# Designing a minibinder against MraZ

The target is the transcriptional regulator MraZ from Methylibium petroleiphilum.

Target sequence: MAEIVFQGASALALDAKGRLAVPARHRDVLGALAQGRLTLTKHPVGCLLVFPRPAWEGFRDKVAALPLRAEGWKRIFLGNAMDVEIDASSRVLVSPELRQAAGLVKDVMLLGMGSHFELWDVQRYQAHEAEVMQQGLPESLGDFSF

Starting binder: SRLSRQQLWQRLTGGRLPASSASLERVVNVRHAMQQLPPGEREELVRRAIRWIADRVKDREKREEFLRRAEELLERFLRIEAEQAQ

Modelled complex:
């Protein structure tokens, strides 16, 4: 599978049941790649990771192979994983636990991150972006240049 | 050598498909999203998208018309891919 399929940001809203509508431009791609099957889990920076199921399986296997000293990170990623499917109304449910963990109430941002997405509370995203911009680029990016 | 979604739509249809052909536009959108994939993988995923879309068309006559037109569209995708491989 290509690693760069999903790009761009979508401003969305959770409904009263904690569901969000999958952006129209991603629905059929997720159907082709994953039959509408996704896995959500926590991201340490305060958002949620949203994987098409095949991409989740690759990430899951890497996490499971981490050494014992990384058991806390295995717990974060594997222990909080929630399998979901895009429903007939093109929405996905985010559990109350995952919404609470990421501070998701209503206004959210779904970011395409290549093979997966990040789902952010809009205010948390704006604060995180400002922090990253203030800190500047990490010193060690290998051959990366603008 | 990468085509925008509008450029891809124009090359594939000549602007002739009716606007009410929303299901065919969805196939073009998938092809565009997959454009960085190797051609073999891209063709397979576009075929899977066609099946995904067709399975969700309730009206049998519309589903059959969609499948017919989607096969024609896929042939045009393959011609574009052959041109891009040169």
């Amino acid at each position: 599978m290509a690693e760069i399929v999903f790009q761009g940001a979508s401003a969305l809203a959770l409904d009263a049941k904690g569901r969000l509508a999958v952006p129209a431009r991603h629905r059929d791609v997720l159907g082709a790649l994953a039959q509408g099957r996704l896995t959500l889990t926590k991201h340490p920076v305060g958002c949620l990771l949203v994987f098409p199921r095949p991409a989740w399986e690759g990430f899951r296997d890497k996490v499971a192979a981490l050494p014992l000293r990384a058991e806390g990170w295995k717990r974060i990623f594997l222990g909080n994983a929630m399998d979901v499917e895009i429903d007939a109304s093109s929405r996905v449910l985010v559990s109350p636990e995952l919404r609470q963990a990421a501070g998701l109430v209503k206004d959210v941002m779904l970011l395409g991150m290549g093979s997966h997405f990040e789902l952010w509370d809009v205010q948390r995203y704006q604060a995180h972006e400002a922090e990253v911009m203030q800190q500047g680029l990490p010193e060690s990016l290998g051959d990366f240049s603008f | 050598s990468r085509l925008s979604r509008q450029q891809l739509w124009q090359r594939l249809t000549g602007g002739r498909l009716p606007a009410s052909s929303a299901s065919l536009e969805r196939v073009v959108n998938v092809r565009h999203a997959m454009q960085q994939l190797p051609p073999g993988e891209r063709e397979e995923l576009v075929r899977r998208a066609i099946r995904w879309i067709a399975d969700r068309v309730k009206d049998r006559e519309k589903r059959e018309e969609f499948l017919r037109r989607a096969e024609e569209l896929l042939e045009r995708f393959l011609r574009i891919e052959a041109e891009q491989a040169q």

Every structure and binding effect described here is predicted by computation rather than measured.

## 1. Position 37

The first design mutates L to F at position 37, in a binder loop where the leucine rests against target A2. Predicted affinity rises, and this becomes the running best. F37 now lies against target V5, while binder R48 loses its hydrogen bond to the backbone of target A32. The larger ring probably covers the nonpolar surface around V5 better.

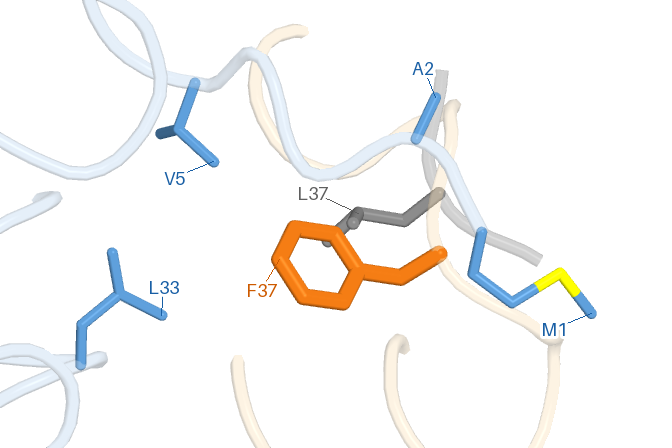
L to F at position 37, with the old side chain gray, the new one orange, and target M1, A2, V5 and L33 blue. These views use one predicted model apiece and draw its polar contacts as dashes; the text counts only contacts that most of the models share.

## 2. Positions 26, 36, 48 and 52

The mutations are R to Y at position 26, Q to H at 36, R to V at 48 and W to N at 52. Beforehand, binder R26 forms a salt bridge with target D28, Q36 hydrogen-bonds to the backbone of target I4, and R48 touches target A32. Binder W52 covers target D28, G31, Q35 and G36 and hydrogen-bonds to D28.

Computed binding goes down sharply, so the running best stands. The model cannot place this binder reliably. Losing both the salt bridge and the broad tryptophan ring is a plausible cause, but no single mutation can be blamed.

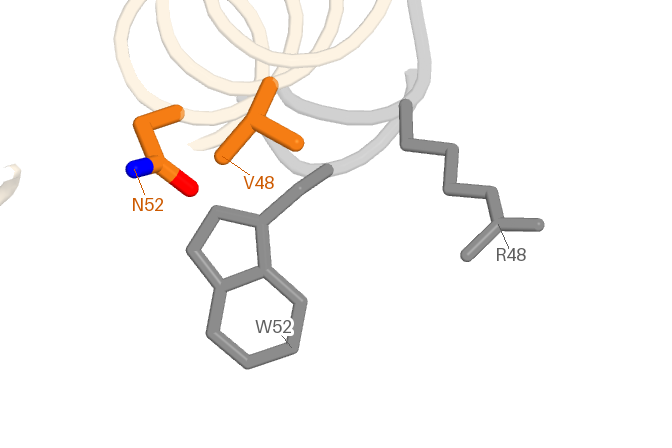
W to N at position 52 and R to V at 48, with the old binder overlaid on the new pose and no target residue near enough to draw.

## 3. Positions 31 and 35

R to M at position 31 and Q to L at 35 replace two residues of binder helix 2 that have no lasting contact with the target. The design is slightly superior by the score and is carried forward. Neither new side chain engages the target. Binder F37 gains target A2 and binder M34 loses target L33, but the contacts do not clearly explain the gain.

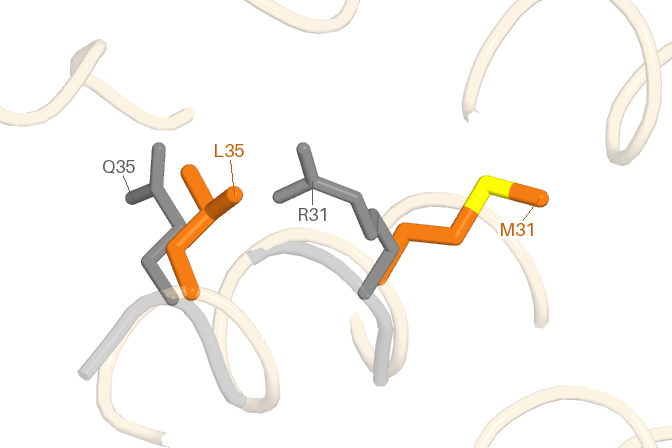
Q to L at position 35 and R to M at 31, with no target residue near enough to draw.

## 4. Positions 33 to 36

Where helix 2 runs into the loop, this design mutates A to I at position 33, M to F at 34, L back to Q at 35 and Q to P at 36. Binder A33 grazes target V29 and binder M34 sits against it. Binder L35 has no consistent partner, and Q36 brushes target A2, I4 and V5.

Predicted affinity rises slightly, giving a new running best. I33 presses on target V29, F34 spans target V29, A32 and L33, and P36 just reaches target E3. Binder F37 loses target L33, and W52 loses its hydrogen bond to target D28. Fuller coverage of the target helix's nonpolar face may outweigh these losses, though the mutations share the credit.

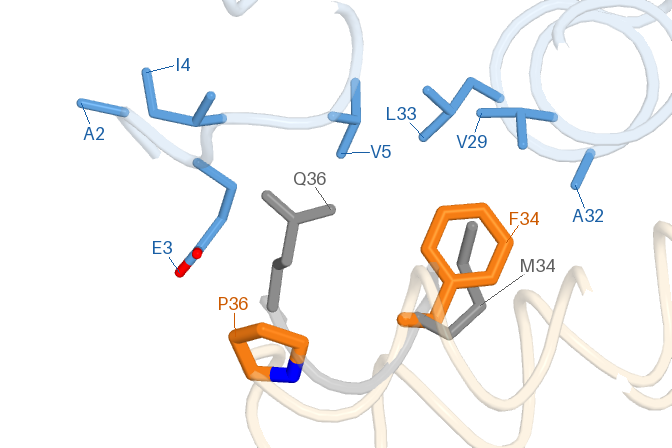
M to F at position 34 and Q to P at 36, beside target A2 to V5, V29, A32 and L33.

## 5. Position 52

W to R at position 52, in helix 3, replaces the ring lying across target D28, G31, Q35 and G36. The result is expected to be a weaker binder and is dropped. Of those partners R52 keeps only G31, and contacts gained elsewhere do not compensate. Glycines leave the backbone exposed, and a flat ring probably fits there better than a flexible, charged chain.

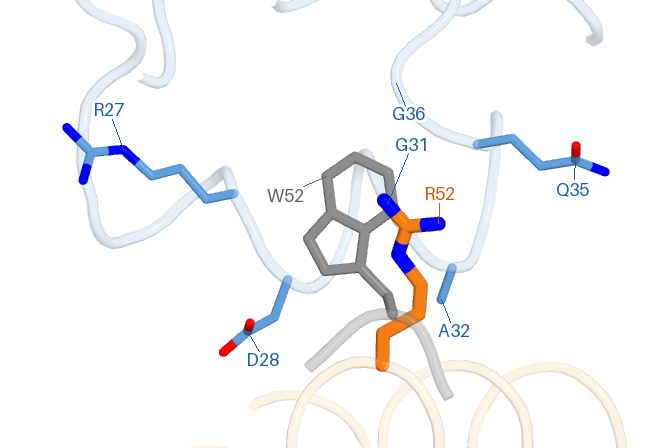
W to R at position 52, beside target R27, D28, G31, A32, Q35 and G36.

## 6. Positions 26, 36, 49 and 53

This design combines R to Y at position 26, P to Y at 36, A to I at 49 and I to K at 53. Binder R26 and I53 both meet target D28, A49 lightly touches target D28 and A32, and P36 grazes target E3. By the model, it is far less likely to bind, and it is discarded. No dependable arrangement of the complex emerges. Disruption around target D28 is a reasonable guess, since most of these mutations border it.

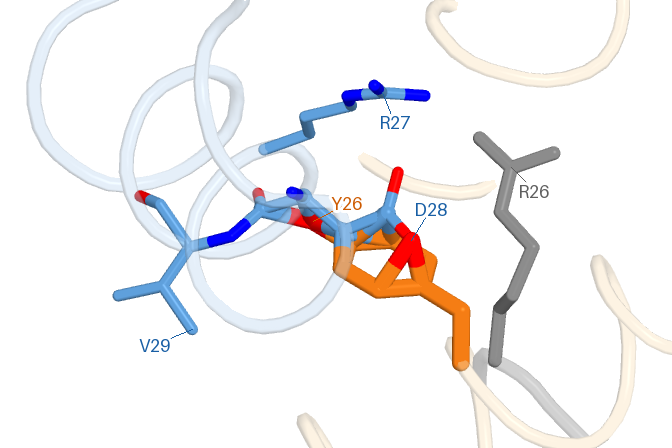
R to Y at position 26, beside target R27, D28 and V29.

## 7. Position 34

F to V at position 34 exchanges the ring that covers target V29, A32 and L33. Computed binding goes down, so phenylalanine stays. V34 holds no stable contact, although binder F37 picks up target L33 and binder L45 picks up target A32. Valine is nonpolar but apparently too short to reach this patch.

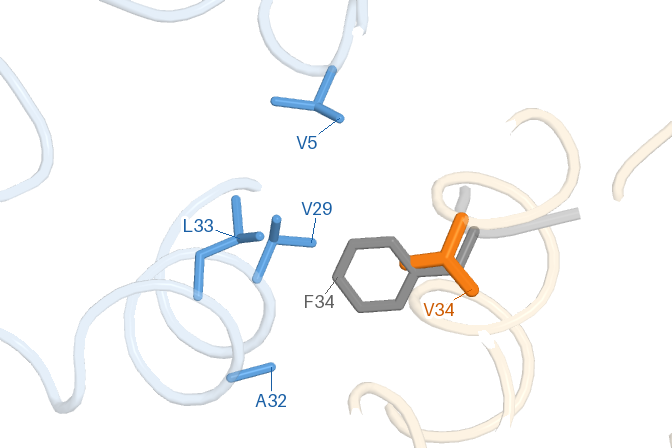
F to V at position 34, beside target V5, V29, A32 and L33.

## 8. Position 52

The mutation is W to S at position 52, where tryptophan contacts target D28, G31, Q35 and G36. Predicted affinity falls steeply, and the running best is retained. S52 makes no lasting contact, and binder R26 and V30 stop packing against target D28, although R48 regains its hydrogen bond to the backbone of target A32. This suggests that tryptophan both supplies its own surface and helps seat the other residues around D28.

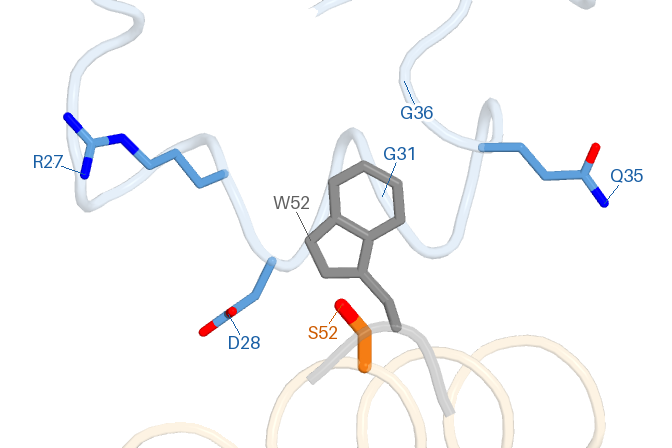
W to S at position 52, beside target R27, D28, G31, Q35 and G36.

## 9. Positions 26, 33, 36 and 38

The mutations are R to H at position 26, I to M at 33, P to H at 36 and P to V at 38. Binder R26 pairs with target D28, I33 leans on target V29, and the loop prolines skim target E3 and M1. The design is far inferior by the score and is set aside.

Yet it has many contacts. H26 hydrogen-bonds to target D28, M33 touches target V5 and V29, and binder H36 and E41 bond to the backbones of target I4 and M1, respectively. Perhaps a mostly neutral histidine cannot replace arginine's charge, or the loop loosens without its prolines. This design cannot separate those possibilities.

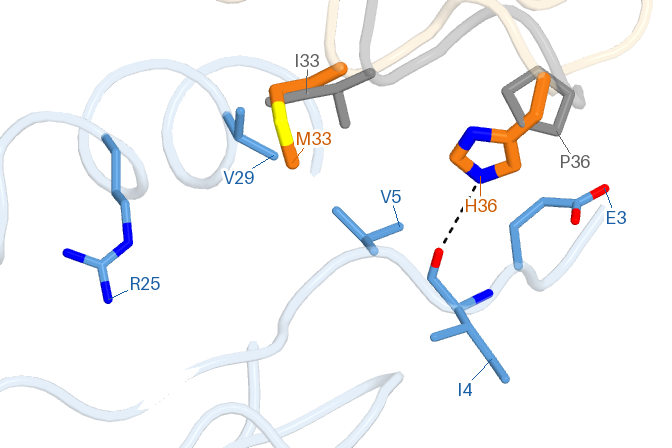
I to M at position 33 and P to H at 36, beside target E3, I4, V5, R25 and V29.

## 10. Position 55

D to N at position 55 neutralizes a helix 3 residue with no regular target partner. Computed binding is about level, and the mutation is not kept. Binder P36 gains contact with target A2, but N55 remains off the interface, where the charge probably matters little.

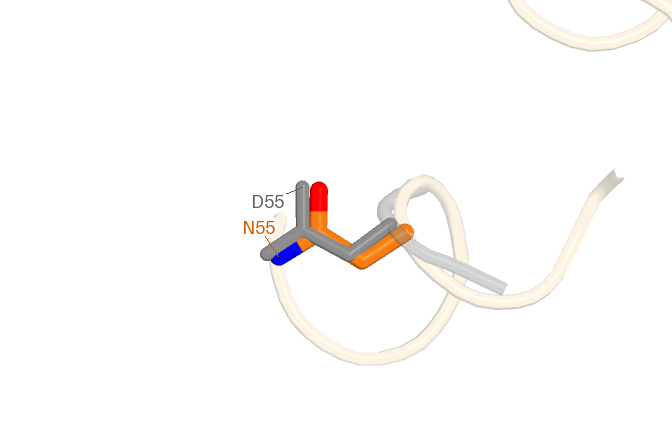
D to N at position 55, with no target residue near enough to draw.

## 11. Position 26

R to L at position 26, in helix 2, replaces the salt-bridge partner of target D28. The design is expected to be a much weaker binder, so arginine stays. L26 touches target D28, V29 and A32, but the binder now sits differently. Leucine cannot pair with a carboxylate, so this lone mutation suggests that the salt bridge helps set the binder's position.

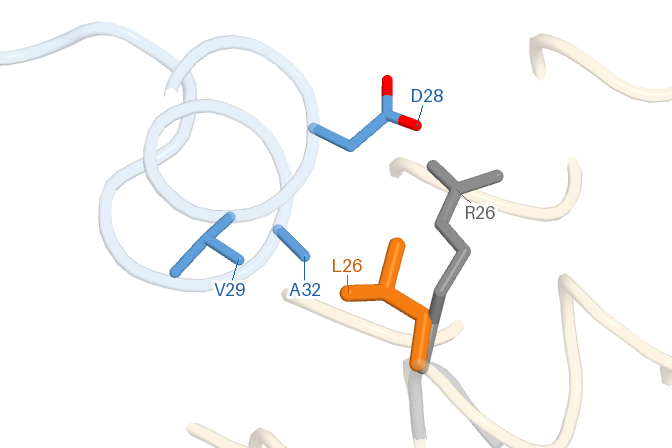
R to L at position 26, with the old binder overlaid on the new pose, beside target D28, V29 and A32.

## 12. Position 41

E to T at position 41 alters a helix 3 residue that only brushes target M1. Predicted affinity hardly moves, leaving the running best in place. T41 has no persistent contact, and binder V30 loses target D28. Neither lost contact seems essential.

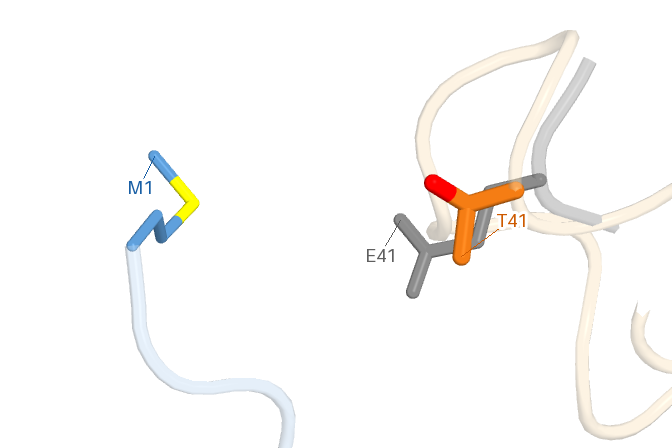
E to T at position 41, beside target M1.

## 13. Positions 29, 37, 48 and 52

This design makes N to E at position 29, F to H at 37, R to I at 48 and W to R at 52. Binder N29 grazes target R25, F37 lies on target E3 and V5, R48 meets target A32, and W52 covers its patch around target G31. Computed binding goes down a long way, and nothing is carried forward. The model finds no convincing placement. W to R is already unfavorable alone, and the other mutations probably add to that cost.

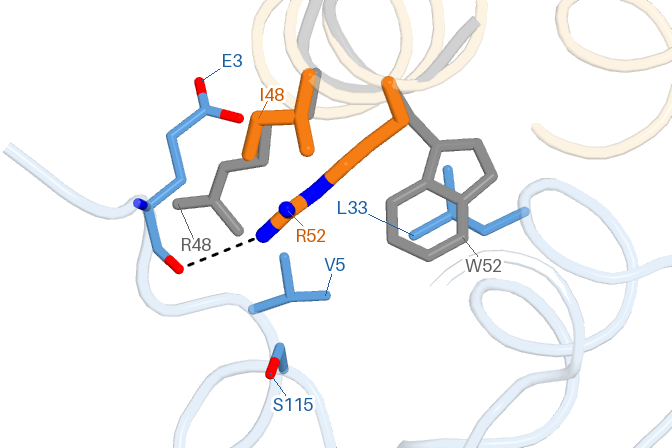
W to R at position 52 and R to I at 48, with the old binder overlaid on the new pose and target E3, V5, L33 and S115 drawn.

## 14. Positions 34 and 36

F to M at position 34 and P to N at 36 replace the ring on target V29, A32 and L33 and the proline near target E3. The design is about equal by the score and is not adopted. M34 only skims the patch, but N36 hydrogen-bonds to the backbone of target I4. Binder W52 bonds to the backbone of target R27, and F37 reaches target L33. These gains may offset the looser packing.

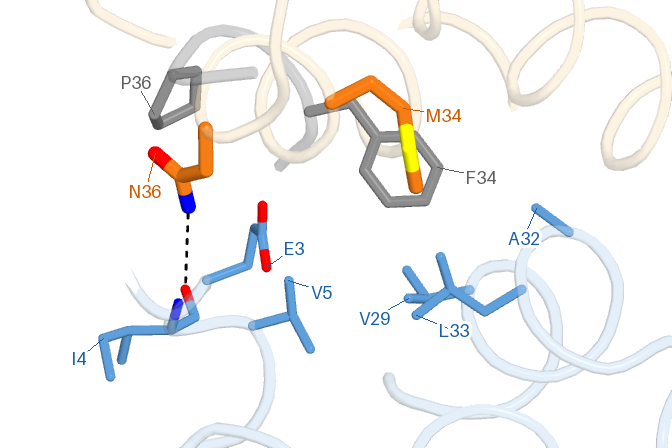
F to M at position 34 and P to N at 36, beside target E3, I4, V5, V29, A32 and L33.

## 15. Position 42

R to A at position 42 shortens a helix 3 side chain that has no sustained target contact. By the model, the design is about as likely to bind, and the running best remains. A42 also stays clear of the target, which probably explains the tolerance.

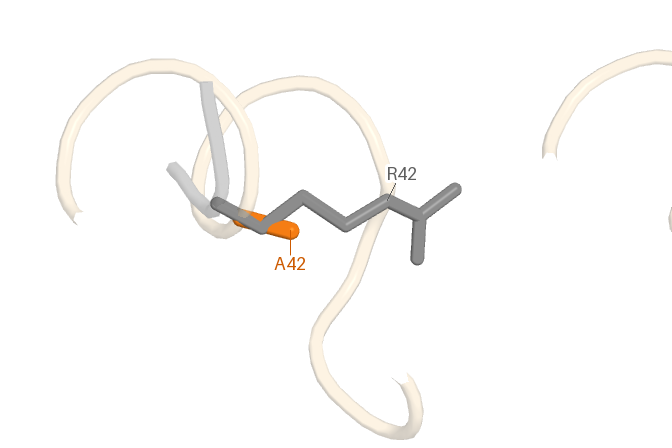
R to A at position 42, with no target residue near enough to draw.

## What MraZ wants from a binder

The overall best is design 4, with predicted affinity far above the start and a confidently modelled interface. It carries R to M at position 31, A to I at 33, M to F at 34, Q to P at 36 and L to F at 37.

Final binder: SRLSRQQLWQRLTGGRLPASSASLERVVNVMHIFQPFPPGEREELVRRAIRWIADRVKDREKREEFLRRAEELLERFLRIEAEQAQ

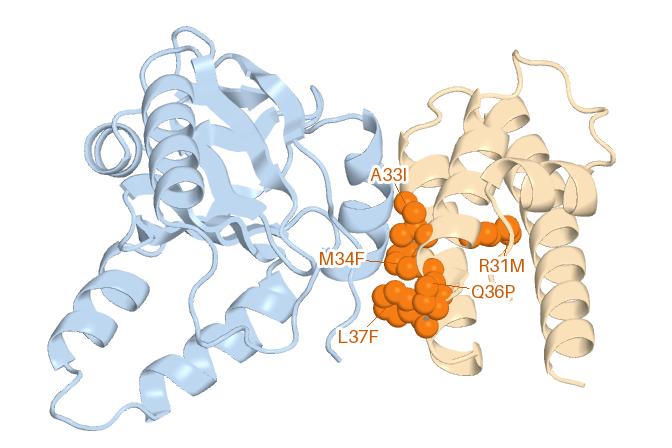
The whole final complex, with the target pale blue, the binder pale orange and side chains that differ from the start as orange spheres.

The predictions favor two anchors around target D28: a positively charged arginine at binder position 26, and a broad tryptophan at 52 that extends over target G31, Q35 and G36. They also favor large nonpolar side chains nearby, with binder I33 and F34 on the target's V29, A32 and L33 patch and binder F37 on target E3 and V5. Binder V30, L45, R48 and I53 complete the interface, though none is mutated alone.

Binder positions 41, 42 and 55 tolerate the mutations tried. The predictions argue against giving up the charge at 26, replacing the ring at 52 with a small or flexible polar side chain, and shortening 34 to valine.